# Designing a minibinder for a DsrE/DsrF-like family protein

Target, a DsrE/DsrF-like family protein: MSTSRSPAASTASSDWSDLFPARPDASPLRIVLHAPTPGALARARSNLANLRQDRPGAEVRIVINGPAVEALLDAAPGTPQHLDAAALAHALVCPNTLRKLGREAPAGMRVLPQGGIESLALLQQSAWCYVRC

Starting binder: NNFYYNPEFSPEEQALYEDLIFLLRLRKRRGKLENSEEYFQLLYEDYSEAGIYGFTEEEMKEIFDKALAEVAAE

Backbone model:
Amino acid sequence: MSTSRSPAASTASSDWSDLFPARPDASPLRIVLHAPTPGALARARSNLANLRQDRPGAEVRIVINGPAVEALLDAAPGTPQHLDAAALAHALVCPNTLRKLGREAPAGMRVLPQGGIESLALLQQSAWCYVRC
Amino acid sequence: NNFYYNPEFSPEEQALYEDLIFLLRLRKRRGKLENSEEYFQLLYEDYSEAGIYGFTEEEMKEIFDKALAEVAAE
């Protein structure tokens, strides 16, 4: 769904082109959501869900580090910190935090090749827009 | 989403308290609450390294101990 792919063409909204100009030749939006705490992980899950619905062409990843890693590994289904399989495909987990916990990531969970903070810096150098959740 | 609001806490203290409650419940469910002092030290290091909250170790320990007492009593 969503015909709002062309905001300036008008889906009943006001003209926002001074803030959100149409850029038909631009690369897709690339967003890295940063989830360093259990609360931030829940907000990142919500933000991911909204972006998938509202901006399906965007590339979205969630970098999880610090105390959020234990929440990612152990949150029960039905809690706000739980990522189902579709959401988990967007998750990138800090290896340093896993090591501190003495835990390994389950199969299918992507572990970053370097620490979460370094990964966030490298992604920003590669034109990912950083959003702290 | 529940009853862990403490009117004595600043918003930042309340957010930390809620995070700690959540994490300690996960540990209790897995039967791993017994090493709480080691767990506190791990969390304090993680929170300090991330710069998430501006708490001293003593301030965080106070909130951690309240969260632990709540979870242990559940």
């Amino acid at each position: 769904m969503s015909t709002s792919r062309s905001p300036a063409a008008s889906t009943a909204s006001s003209d926002w082109s001074d803030l959100f100009p149409a850029r038909p030749d631009a690369s897709p939006l690339r967003i890295v959501l940063h989830a360093p705490t259990p609360g931030a992980l829940a907000r990142a899950r919500s933000n991911l869900a909204n972006l998938r619905q509202d901006r399906p062409g965007a590339e979205v990843r969630i970098v999880i580090n610090g105390p959020a890693v234990e929440a990612l590994l152990d949150a029960a289904p039905g809690t706000p910190q739980h990522l189902d399989a579709a959401a988990l495909a967007h998750a990138l987990v800090c290896p340093n935090t896993l090591r501190k916990l003495g835990r390994e990531a389950p199969a299918g969970m992507r572990v970053l090749p370097q620490g979460g903070i370094e990964s966030l810096a490298l992604l920003q150098q590669s034109a990912w827009c950083y959003v702290r959740c | 989403n529940n009853f862990y609001y403490n009117p004595e806490f600043s918003p930042e203290e309340q957010a930390l308290y809620e995070d700690l409650i959540f994490l300690l419940r996960l540990r209790k469910r897995r039967g791993k609450l017994e090493n709480s002092e080691e767990y506190f030290q791990l969390l304090y290091e993680d929170y300090s390294e991330a710069g998430i909250y501006g708490f001293t170790e003593e301030e965080m320990k106070e909130i951690f101990d309240k969260a632990l007492a709540e979870v242990a009593a559940e």

All structures and effects on binding here are computed from a model's assessment of the interface, not measured.

Design 1. Q: With the starting binder as the current lead, what does the swap L43A in its second helix do? A: Predicted binding is reduced, and the current lead stays. L43 only grazes target P67, and alanine makes no lasting contact. Binder Y39 also stops packing against target E70, which suggests that the leucine helps hold a neighbouring interface side chain in place.

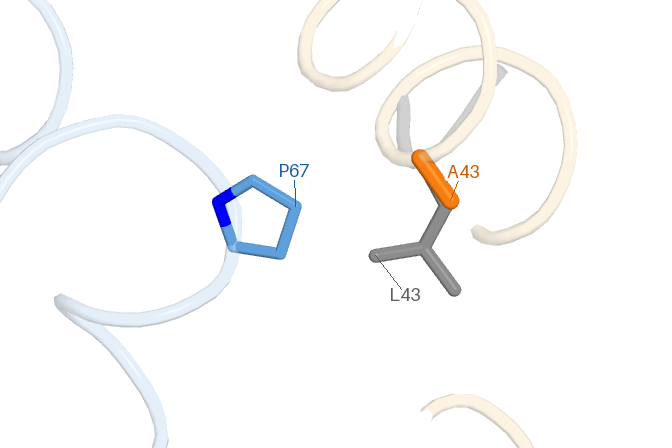
L43A beside target P67, with the old side chain in gray, the new one in orange and the target in blue. Each close-up shows one of several predicted models, with close polar atoms joined by dashes; the description keeps to bonds found in a majority of the models.

Design 2. Q: What follows from F64Y, in the binder's third helix? A: Predicted binding is essentially unchanged, so the swap is not kept. Neither ring has a persistent contact with the target, and the added hydroxyl appears to have nothing to offer the interface from here.

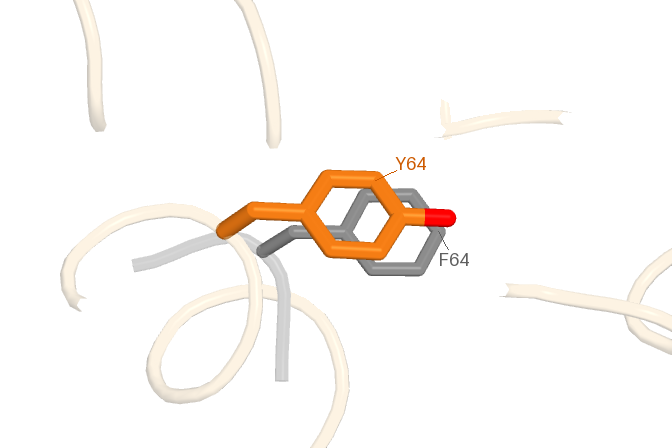
F64Y, with no target residue near enough to be drawn.

Design 3. Q: How does the binder fare with E45D, in its second helix? A: There is little change in predicted affinity, and E45 stays. The glutamate forms a salt bridge with target K100 that aspartate, a methylene shorter, does not maintain. The loss may be tolerated because binder D46 and E49 also pair with that lysine in the current lead.

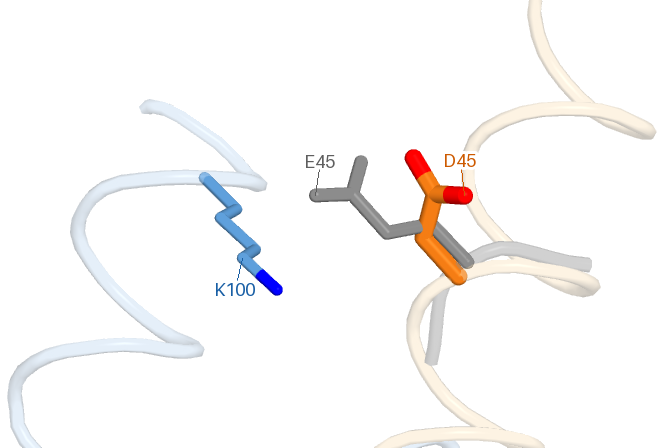
E45D shown with target K100.

Design 4. Q: What is the effect of L26R, in the binder's first helix? A: Predicted affinity decreases sharply, and the swap is dropped. L26 rests against target D74, whereas the arginine variant cannot be placed on the target with confidence. Arginine might seem a natural partner for aspartate, but this position probably suits a compact nonpolar side chain better than a long, charged one.

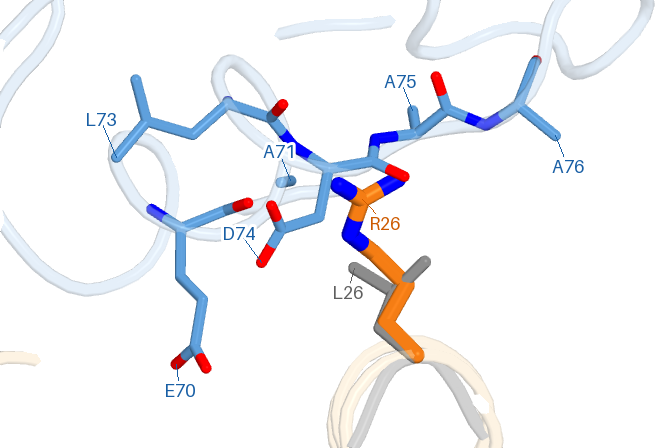
L26R overlaid on the earlier design's pose, with target E70, A71, L73, D74, A75 and A76.

Design 5. Q: What happens when L26R is combined with R30E, a turn further along the first helix? A: Predicted binding is greatly reduced, and neither swap is kept. In the current lead, L26 and R30 both lie against target D74, and R30 forms a salt bridge with it while sitting near target R103. Glutamate could ease repulsion from R103, but would face a like charge in D74. No reliable complex emerges, and since L26R does the same alone, the effect of R30E cannot be separated out.

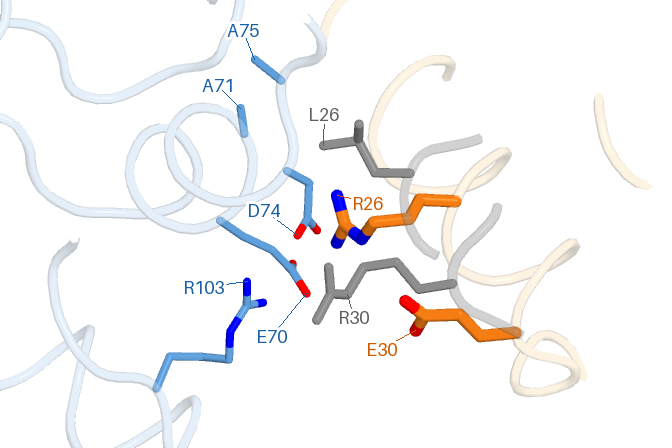
L26R and R30E with target E70, A71, D74, A75 and R103.

Design 6. Q: How does L23F, in the binder's first helix, compare with the current lead? A: It reduces predicted binding, so L23 remains. The leucine fits against target P38 and E70, while phenylalanine leaves the binder's placement uncertain. Both are hydrophobic, so the likely difference is shape, with a rigid ring fitting less well than a branched chain.

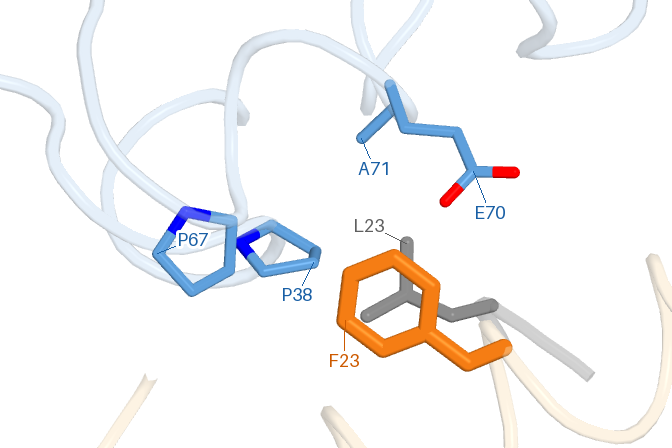
L23F among target P38, P67, E70 and A71.

Design 7. Q: What comes of A15E, earlier in the first helix? A: Predicted binding is improved, and this design becomes the current lead. Alanine has no regular partner on the target, but glutamate reaches target R43 and forms a salt bridge. The gain plausibly comes from extending the interface to a complementary charge without giving up an existing contact.

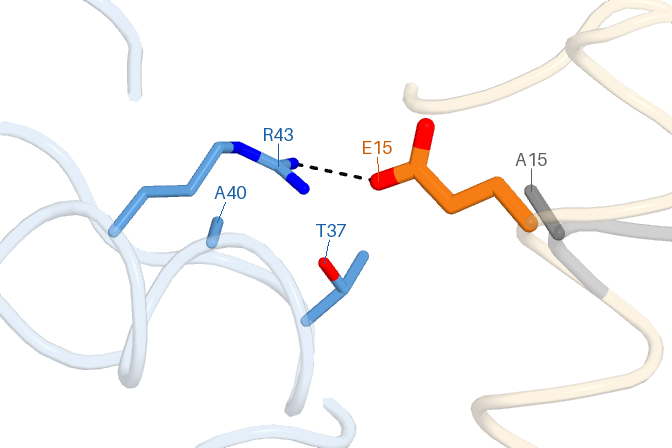
A15E with target T37, A40 and R43.

Design 8. Q: With E15 carried forward, what does D19F do in the same helix? A: A large decrease in predicted affinity follows, and D19 is retained. The aspartate sits against target P38 and hydrogen-bonds to the backbone of target G39. Phenylalanine's side chain cannot make that bond, and the variant has no dependable bound arrangement. The missing polar anchor, the added bulk or both may be responsible.

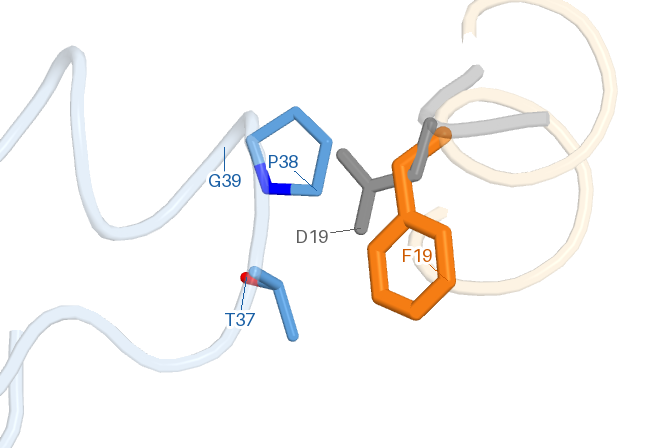
D19F next to target T37, P38 and G39.

Design 9. Q: What is the result of I52Y, in a binder loop? A: Predicted binding is about the same, and the current lead keeps I52. Isoleucine lies against P36 and T37 in a target loop, while tyrosine settles on no target residue. Losing that packing costs little, which suggests it is a minor part of the interface.

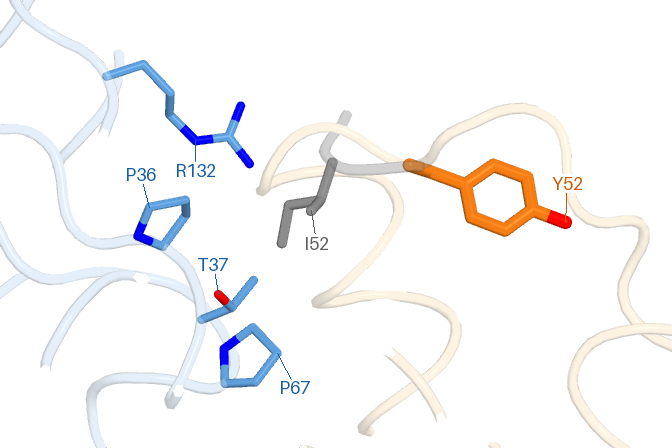
I52Y with target P36, T37, P67 and R132.

Design 10. Q: How does the binder respond to L23M, in its first helix? A: Predicted affinity decreases, and the swap is set aside. Methionine keeps leucine's contacts with target P38 and E70 and also reaches target A71, so the contacts alone do not explain the result. One possibility, consistent with L23F, is that this site prefers leucine's particular shape.

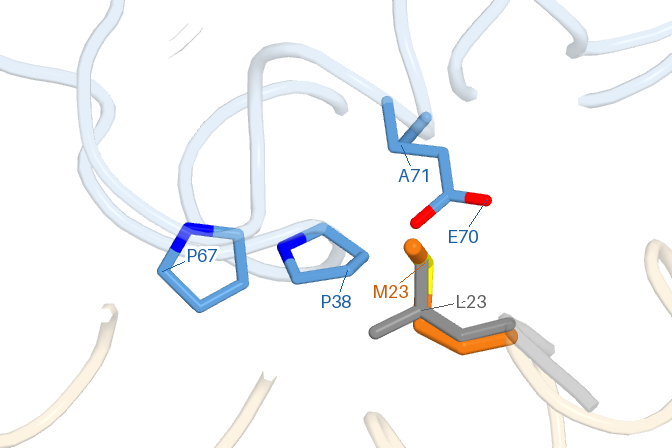
L23M among target P38, P67, E70 and A71.

Design 11. Q: What does Y39K do in the binder's second helix? A: Predicted binding is strongly reduced, so Y39 stays. Tyrosine both leans on target E70 and hydrogen-bonds to it. Lysine holds no stable contact, despite carrying the opposite charge to E70. The ring probably supplies a packing surface and a well-positioned hydroxyl that a flexible amine-tipped chain cannot replace.

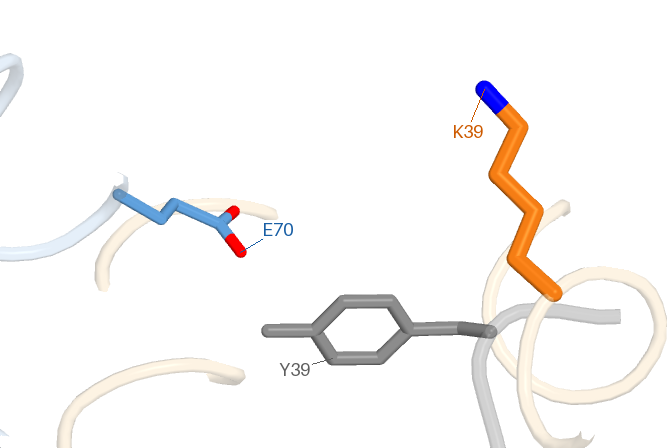
Y39K shown with target E70.

Design 12. Q: What happens with D46L, also in the second helix? A: Predicted affinity increases greatly, making this design the current lead. Aspartate contacts target G66 and P67 and forms a salt bridge with target K100. Leucine gives up the bridge, keeps G66 and P67, and adds packing against target T97 and K100. Binder E45 now nestles against K100 too. This patch seems to favor nonpolar coverage over another charge, and lysine's long hydrocarbon stem can be part of such a surface.

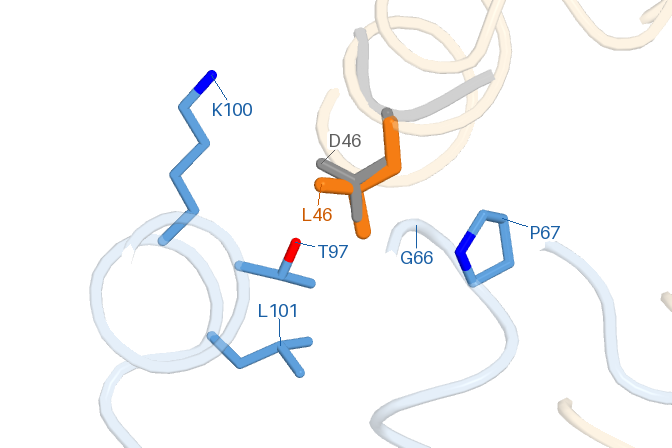
D46L with target G66, P67, T97, K100 and L101.

Design 13. Q: On a binder carrying E15 and L46, what follows from L23W in the first helix together with I52E in the loop? A: Predicted binding is much reduced, and both swaps are discarded. L23 meets target P38 and E70, and I52 meets target P36 and T37, but the variant's position on the target is unresolved. The other swaps at position 23 make bulky tryptophan the likelier cause, though this pair does not isolate it.

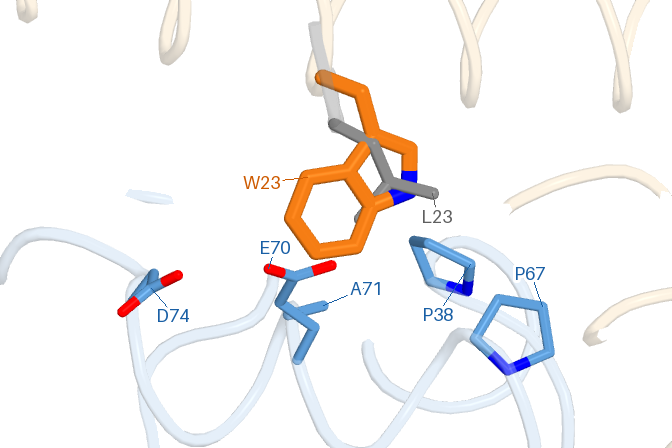
L23W with target P38, P67, E70, A71 and D74.

Design 14. Q: What do F22V and R27K do together in the first helix? A: They leave predicted binding roughly unchanged and are not carried forward. F22 spans target P38, A71, A75 and Q81, whereas valine reaches only P38. Lysine preserves the salt bridge from R27 to target E70. Elsewhere, binder L26 gains packing with target A71 and binder R30 with target D74, while binder L23 loses target E70 and binder L46 loses target T97. These shifts may offset one another.

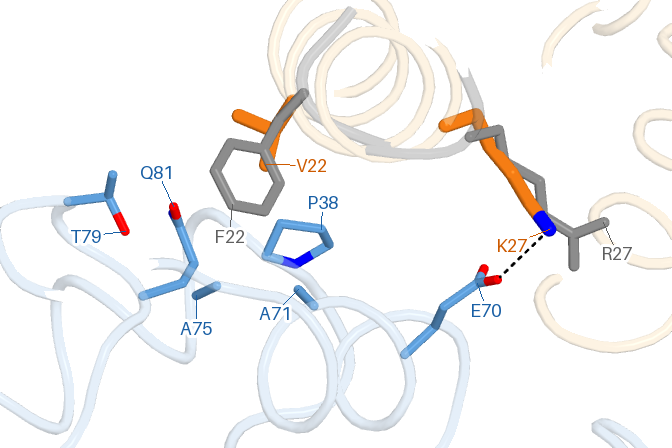
F22V and R27K with target P38, E70, A71, A75, T79 and Q81.

Design 15. Q: How does the binder fare with F3P and Y53R, both in loops? A: Predicted affinity increases, and both swaps join the current lead. Position 3 has no sustained target contact before or after. Y53 just brushes target T37, and arginine finds no lasting partner. The contacts do not account for the gain, and neither swap can be credited alone.

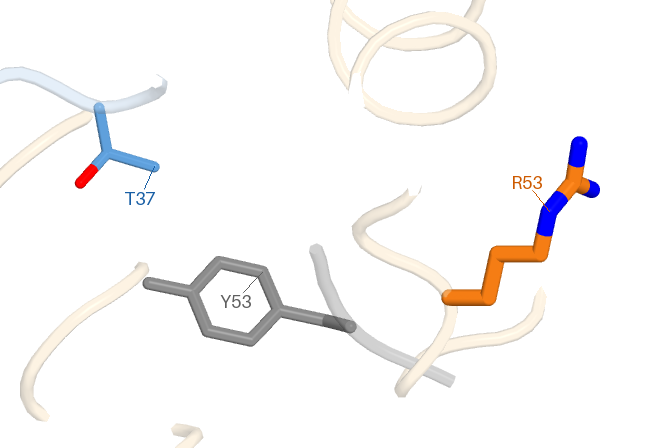
Y53R shown with target T37.

Design 16. Q: What is the effect of L42K, in the binder's second helix? A: Predicted binding is severely reduced, and the current lead stands. L42 lies against target K100, but the lysine variant yields no trustworthy complex. The swap probably weakens nonpolar packing while bringing a positive charge toward the positively charged K100.

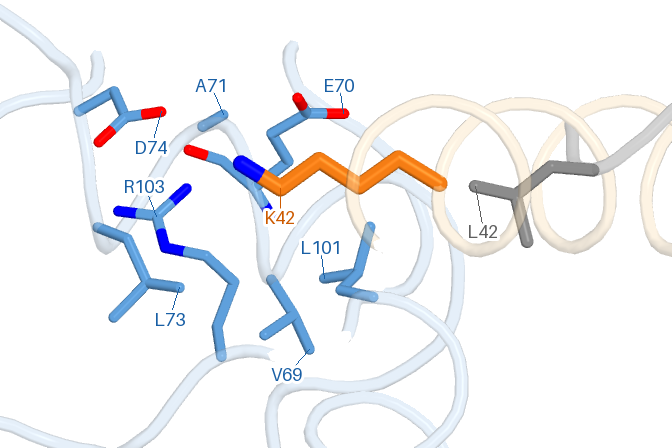
L42K overlaid on the earlier design's pose, with target V69, E70, A71, L73, D74, L101 and R103.

The best design overall carries F3P, A15E, D46L and Y53R. Its predicted binding is greatly improved over the start, and its interface is modelled with confidence.

Final binder: NNPYYNPEFSPEEQELYEDLIFLLRLRKRRGKLENSEEYFQLLYELYSEAGIRGFTEEEMKEIFDKALAEVAAE

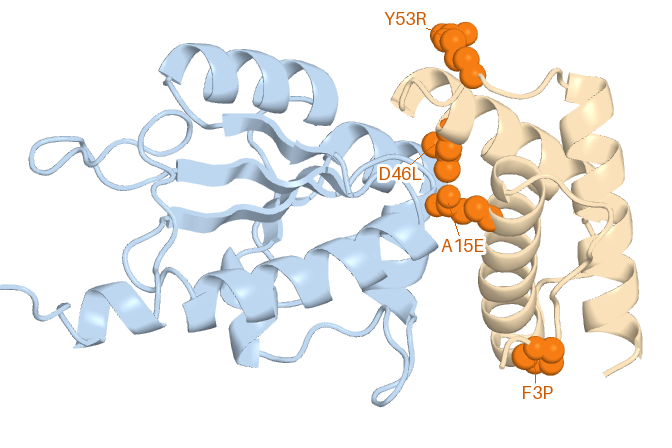
The whole final complex, with the target in pale blue, the binder in pale orange and side chains that differ from the start as orange spheres.

The predictions favor a binder that engages this target mainly through its first and second helices. In the first, they favor glutamate at 15 for target R43, aspartate at 19 for the backbone of target G39, leucine at 23 against target P38 and E70, and leucine at 26 against target D74. Positive side chains at 27 and 30 pair with target E70 and D74. In the second helix, they favor tyrosine at 39 for target E70, leucine at 43 as a likely support, and leucines at 42 and 46 against target K100, with acidic binder residues 45 and 49 supplying salt bridges to it.

Binder positions 45, 52 and 64 tolerate the single swaps tried, as 22 and 27 do their joint swap, and P3 with R53 is favored as a pair for unclear reasons. The predictions argue against positive charges at 26, 39 or 42, phenylalanine at 19, an aromatic ring or methionine at 23, and alanine at 43. Even beside a charged target residue, a side chain that packs well can give better predicted binding than one with the opposite charge.